Side-chain replacements in a nanobody against a Pseudomonas acyl carrier protein

The site on this acyl carrier protein, from an unclassified Pseudomonas, posed a problem of fit. Its helices and loops presented many small or nonpolar residues, mixed with polar groups, so a binder had to cover hydrophobic surface without leaving buried polar atoms unpaired. All structures and effects reported here came from computational prediction, and none was measured.

Target sequence: MNATPLAVIADYFLREPNELLPHLHLIDDLGADSLEILEITEALNERLGIDIPERQLAHIRTVGELCALAHSQIR

Starting nanobody (VHH): QVQLQESGGGLVQAGGSLRLSCAASGSISSKYVIGWYRQAPGKQRELVAVIVVEATNYADSVKGRFTISRDNAKNTVYLQMDSLRPEDTAVYYCNAMNQYDADIEYWGQGTQVTVSS

Backbone model:
């Protein structure tokens, strides 16, 4: 499993990783709704072998914040 | 190529504080995820804190006690460690990983932190 969190998120939005700047908002800039954010989180869990706590998602707004959360769960 | 150098470790009494620094050769751009890891004797290396540009996250064991930050002008990342406990005793390593290519990763040599009771 050599994917990065950024690469997983980029694949979800059908973009290249370098197109997903850390400051972009998942909802306001990328158009995700709450269900899509849960889908992205599940993709992160599966691809990276992690278990992101759903309660921590309430504070996540940007690509960078989701990446930092995912990185914090990688062992 | 990036070289990382940690400093700021030492011996400190439980309840005390230390600030670790990770100085990088060359610019640490937004393309790198910067992390602090630690390894205690006989244990596997574990993540302590991570910063992606300005977004931060922490291992549960250090939340509320440790703070990661960066100073772009000095090309340096810090780990402020407060309310230190004996179980925080470890060698602390700075890590930079390319957000676009996980094979591009750099480690510092580490700095020892020892917390006595």

Residues were numbered sequentially along each chain, not by an antibody scheme. Initially, the binder's CDR2 lay against target P22 and the helix spanning G64 to S72, with CDR1 and the framework touching that helix near its end. CDR3 reached target T4, L6, P17 and N18. Each mutant was made from, and compared with, the best design so far, called the working design. Replacements always refer to the binder, and the residues they touch belong to the target.

(1) V52I+A55R altered CDR2, where V52 had rested on C67 and A68, and A55 on G64 and E65. The predicted outcome was a large loss of affinity. The mutant could not be placed reliably on the target. Both side chains grew, and arginine may have lacked room against the helix, but neither replacement was tested alone.

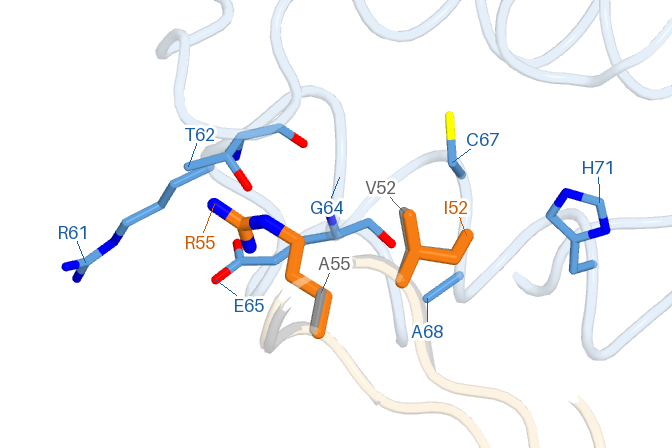
V52I+A55R laid onto the earlier pose near target G64, E65, C67 and A68, with old side chains gray, new ones orange and target residues blue. The close-ups each come from a single predicted structure, whose polar contacts are dashed; the text counts only contacts that most of the models share.

(2) M97E+N98D changed CDR3 residues that had only grazed H71 and T4, respectively. The mutant showed essentially unchanged predicted binding and was not kept. E97 brushed T4 and H71, D98 brushed T4, and binder V50 lost contact with S72. The new carboxylates were probably too peripheral to matter.

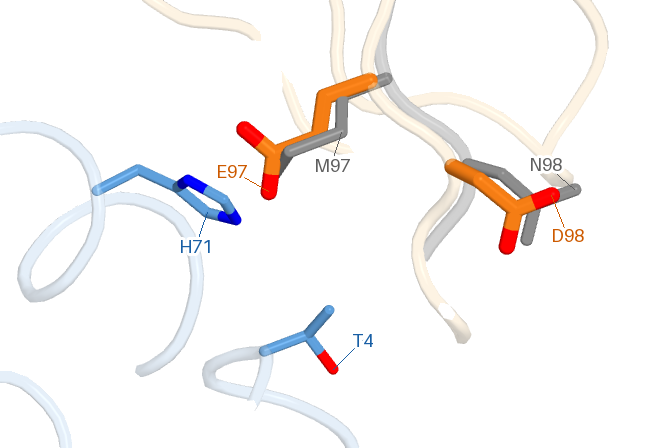
M97E+N98D with target T4 and H71.

(3) V52S+Y100T replaced the CDR2 valine on C67 and A68 and the CDR3 tyrosine on L6, P17 and N18. For this mutant, computed affinity declined sharply. No dependable pose emerged. Small hydroxyl-bearing residues plausibly removed too much nonpolar surface from two parts of the interface at once.

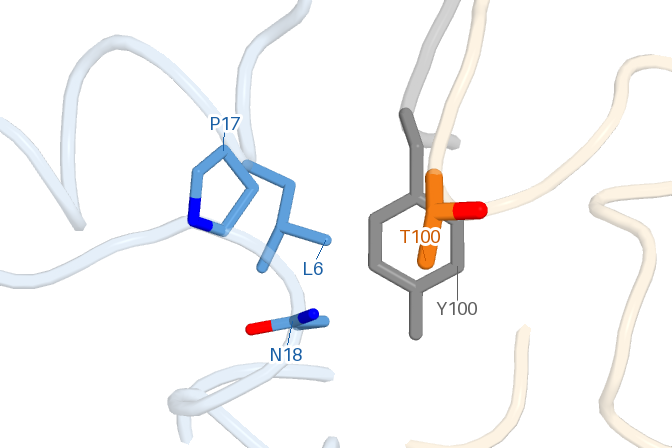
Y100T laid onto the earlier pose beside target L6, P17 and N18.

(4) N57K+Y100R replaced the same tyrosine together with CDR2 N57, which had touched A68, L69 and S72 and hydrogen-bonded to S72. Were the binder to take on this pair, the expected result would be a large loss of binding. The position of the binder became uncertain. Long cationic side chains may have suited these uncharged patches poorly.

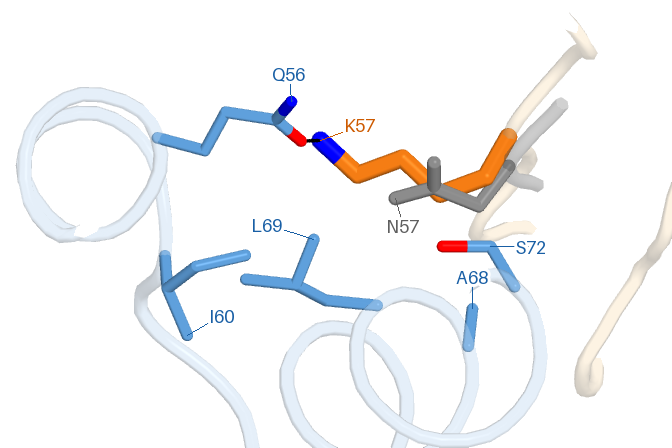
N57K with target Q56, A68, L69 and S72.

(5) V53D placed a carboxylate in CDR2, where valine had contacted P22. The predicted outcome was a gain of affinity, and this mutant became the working design. D53 still lay against P22 and found no new partner, so its contacts did not explain the gain.

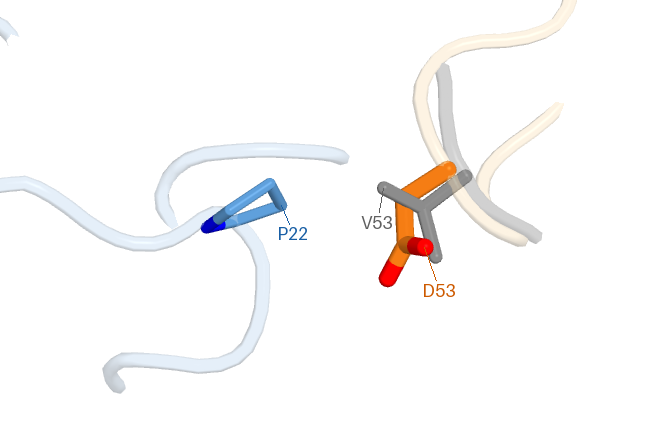
V53D with target P22.

(6) D53L+Q99S replaced that aspartate on P22 and CDR3 Q99, which had touched L6 and made a backbone hydrogen bond to T4. The mutant showed poorer predicted binding. L53 reached H23 as well as P22, and binder A102 met N2. S99 kept the backbone bond but lost L6, and a salt bridge between binder D60 and target R55 disappeared. These losses, or removal of the aspartate, may have outweighed the added packing.

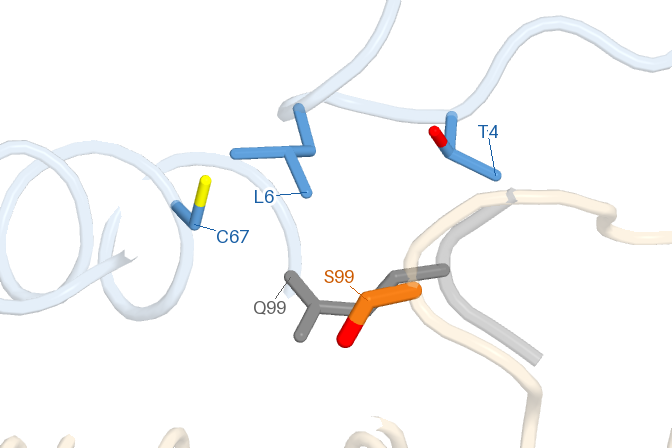
Q99S with target T4, L6 and C67.

(7) A55L+T56N changed adjacent CDR2 residues, the alanine on G64 and E65 and a threonine that had scarcely reached A68. Modelled affinity declined steeply, and no trustworthy complex was obtained. As in mutant 1, enlargement at position 55 was a plausible cause, although the second replacement could also have contributed.

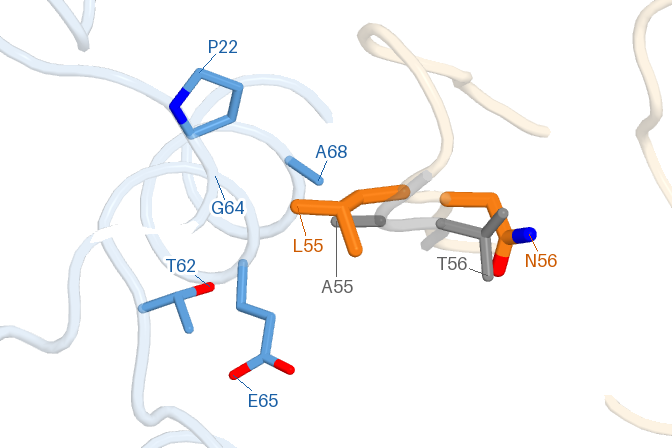
A55L+T56N with target G64, E65 and A68.

(8) V33Q+M97V altered two residues facing H71: CDR1 V33 had packed against it, and M97 had just brushed it. With this pair, the binder would be expected to suffer a large loss of binding. Q33 contacted P5 and H71, V97 remained marginal, and binder A102 met N2. Although contacts were added, the glutamine amide may have been buried without a partner.

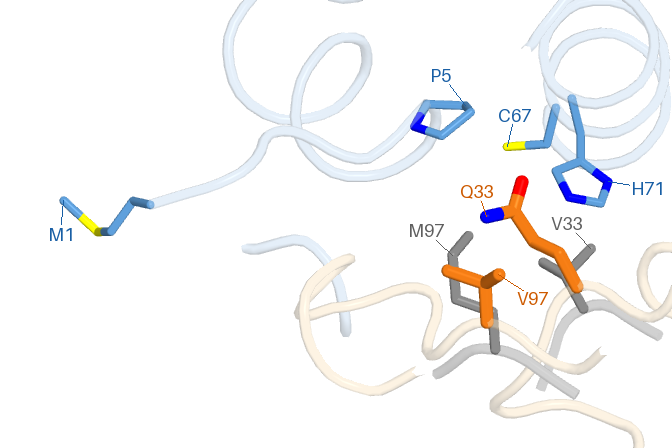
V33Q+M97V with target P5, C67 and H71.

(9) V52F introduced an aromatic ring where valine had touched C67 and A68. The predicted outcome was no real change in affinity, and the working design kept its valine. F52 gave up A68 but spanned L6, P22, G64 and C67, while binder Y100 gained a hydrogen bond to the L20 backbone. There was evidently room for a ring, though the wider contact brought no net benefit here.

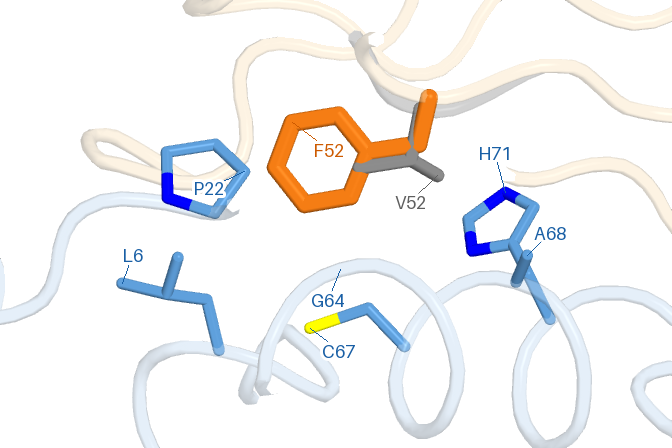
V52F with target L6, P22, G64, C67 and A68.

(10) V33I+D53R lengthened the side chain against H71 and reversed the charge beside P22. The mutant showed much poorer predicted binding. Both new residues retained the old partners, and in the binder's framework Y37 hydrogen-bonded to H71 while L47 packed against it. The contacts did not account for the decline. Charge reversal was the likelier cause, given mutant 5, but was not isolated.

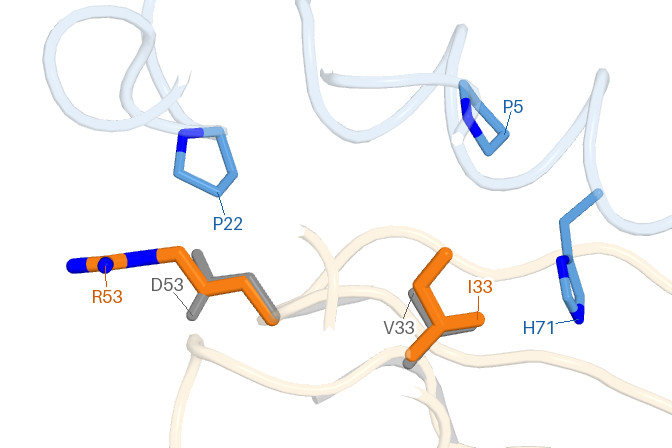
V33I+D53R with target P5, P22 and H71.

(11) D53V+M97E restored the original valine at P22 and replaced the methionine at the edge of H71. Computed affinity declined. V53 contacted P22, and E97 only skimmed T4 and H71. Because M97E had been tolerated in mutant 2, the decline probably reflected undoing V53D.

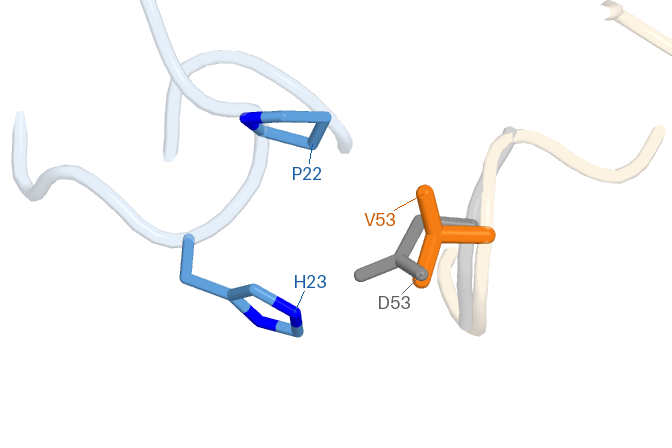
D53V with target P22 and H23.

(12) V50T+Y100K replaced CDR2 V50, then in contact with A68 and H71, and the tyrosine on L6, P17 and N18. Were the binder to carry both, the predicted result would be a severe loss of binding. No convincing pose was found. Threonine nearly preserved the shape of valine, so its added polarity or the lysine's charge may have been responsible.

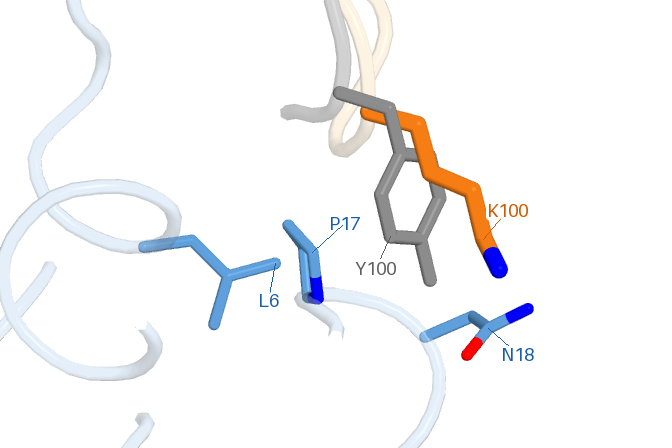
Y100K laid onto the earlier pose beside target L6, P17 and N18.

(13) Y100V removed the ring that had covered L6, P17 and N18. The predicted outcome was roughly unchanged affinity, and the tyrosine was retained. V100 touched only P17. The ring was therefore dispensable in this setting, suggesting that the earlier losses involving this position arose from polar or charged substitutes, or from the accompanying replacements.

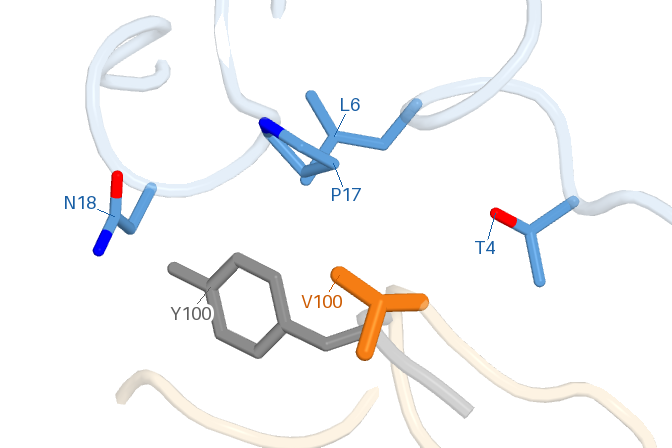
Y100V with target L6, P17 and N18.

(14) V50P+N98S changed the valine on A68 and H71 and the asparagine that had grazed T4. The mutant showed far poorer modelled binding. P50 kept A68 but lost H71, binder N57 lost A68, and S98 remained peripheral. Proline, which lacks a backbone NH, may have distorted the strand supporting CDR2.

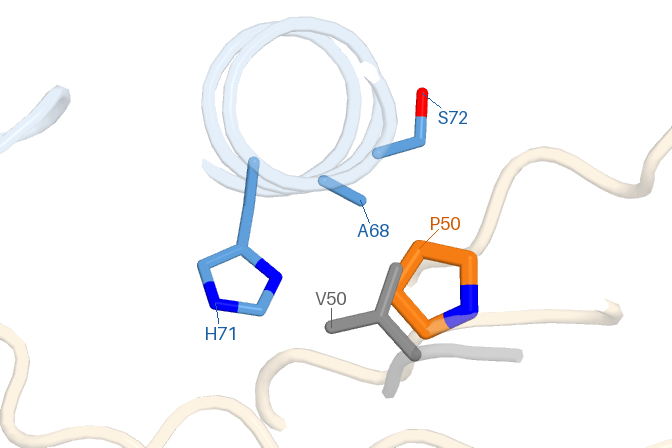
V50P with target A68, H71 and S72.

(15) A55M extended the small side chain facing G64 and E65. For this mutant, predicted affinity declined. M55 touched the same residues and gained no others. This single replacement supported the inference from mutants 1 and 7 that the close approach to the helix left little space for a larger residue.

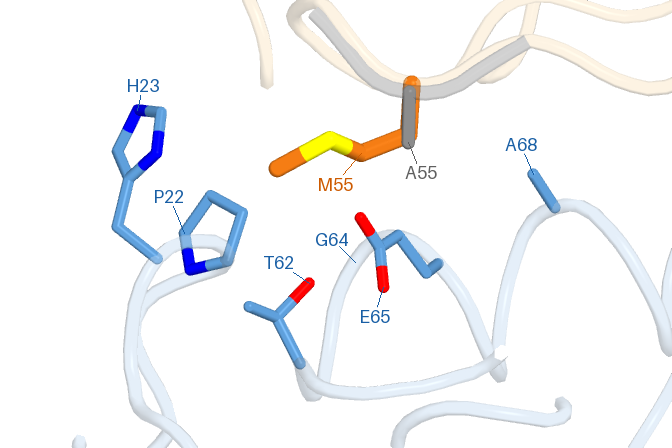
A55M with target G64 and E65.

(16) V50A+Y100F trimmed the valine on A68 and H71 and removed the hydroxyl from the tyrosine on L6, P17 and N18. In a binder with this pair, a large loss of binding would be expected. F100 kept the ring's contacts, whereas A50 lost A68 and hardly reached H71. New hydrogen bonds from binder Y37 to H71 and binder N57 to Q56 did not compensate. Since position 100 had tolerated valine, a gap at position 50 was the likelier cause.

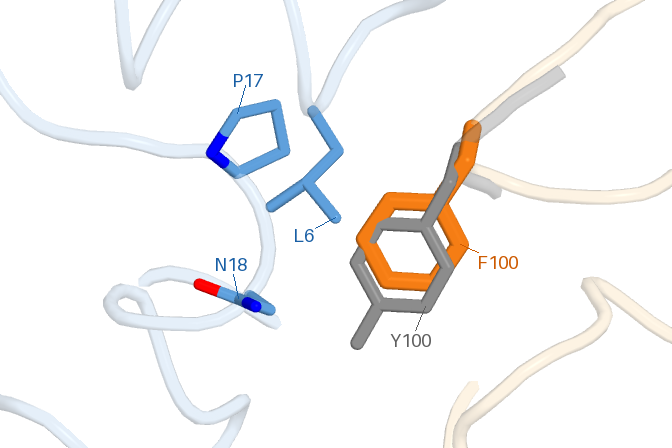
Y100F with target L6, P17 and N18.

(17) V50G+D53G removed the side chains that had contacted A68 and H71, and P22, respectively. The predicted outcome was a large loss of affinity, with no well-defined complex. The glycines probably both eliminated packing and made CDR2 more flexible.

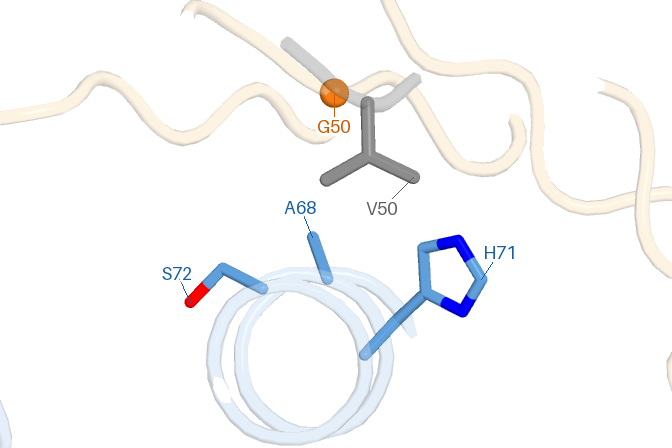
V50G with target A68, H71 and S72.

(18) V50N+V52F replaced the CDR2 valines on A68 and H71 and on C67 and A68. The mutant showed better predicted binding and became the working design. N50 packed against A68 and hydrogen-bonded to its backbone, while F52 again covered L6, P22, G64 and C67. Binder Y100 bonded to the L20 backbone, A102 met A3, and N57 lost its packing against S72. Because V52F alone had been neutral, the gain appeared to require N50, whose amide filled space and found a polar partner. Whether N50 also needed F52 was untested.

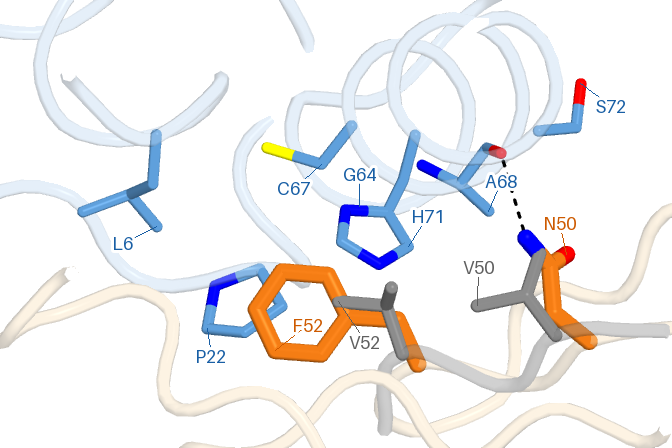
V50N+V52F with target L6, P22, G64, C67 and A68.

(19) V33I+M97W enlarged two residues that both packed against H71 at this stage. Computed affinity improved, and the mutant was adopted. I33 touched C67 and H71, and W97 extended across T4, P5, H71 and I74. Binder Y37 and N50 hydrogen-bonded to H71, and L47 packed against it. The hydrogen bond from binder N57 to S72 and the salt bridge from binder D60 to R55 were lost. Fuller enclosure of H71 plausibly outweighed these losses, although the contributions of the two replacements were not separated.

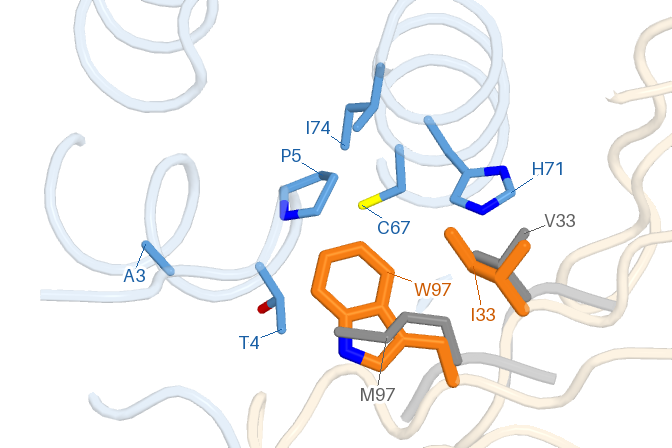
V33I+M97W with target T4, P5, C67, H71 and I74.

Mutant 19 was the best design overall and carried V33I+V50N+V52F+V53D+M97W. Its interface was modelled with confidence, and its predicted binding was far better than that of the starting nanobody.

Final sequence: QVQLQESGGGLVQAGGSLRLSCAASGSISSKYIIGWYRQAPGKQRELVANIFDEATNYADSVKGRFTISRDNAKNTVYLQMDSLRPEDTAVYYCNAWNQYDADIEYWGQGTQVTVSS

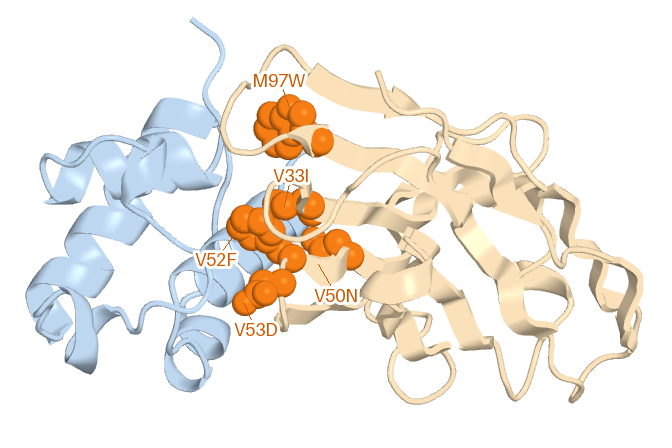
The final complex, with the target pale blue, the binder pale orange and side chains that differ from the start shown as orange spheres.

Overall, the predictions favored a binder that enclosed target H71, using nonpolar bulk from I33, L47 and W97 and hydrogen bonds from Y37 and N50. In CDR2 they favored asparagine at position 50, paired with the target's A68 backbone, alongside phenylalanine at 52 bridging L6, P22, G64 and C67. Aspartate was preferred at 53, for reasons the contacts left open, and alanine at 55. In CDR3, Q99 held target T4 through a backbone hydrogen bond, and Y100 covered L6, P17 and N18, although valine had been tolerated there.

The predictions disfavored enlarging position 55 and returning 53 to a hydrophobic residue. From paired replacements only, they also argued against glycine, alanine, proline or threonine at 50, a small polar residue at 52, glutamine at 33, threonine at 100, and positive charge at 53, 57 or 100. Additional contacts alone did not reliably improve predicted binding.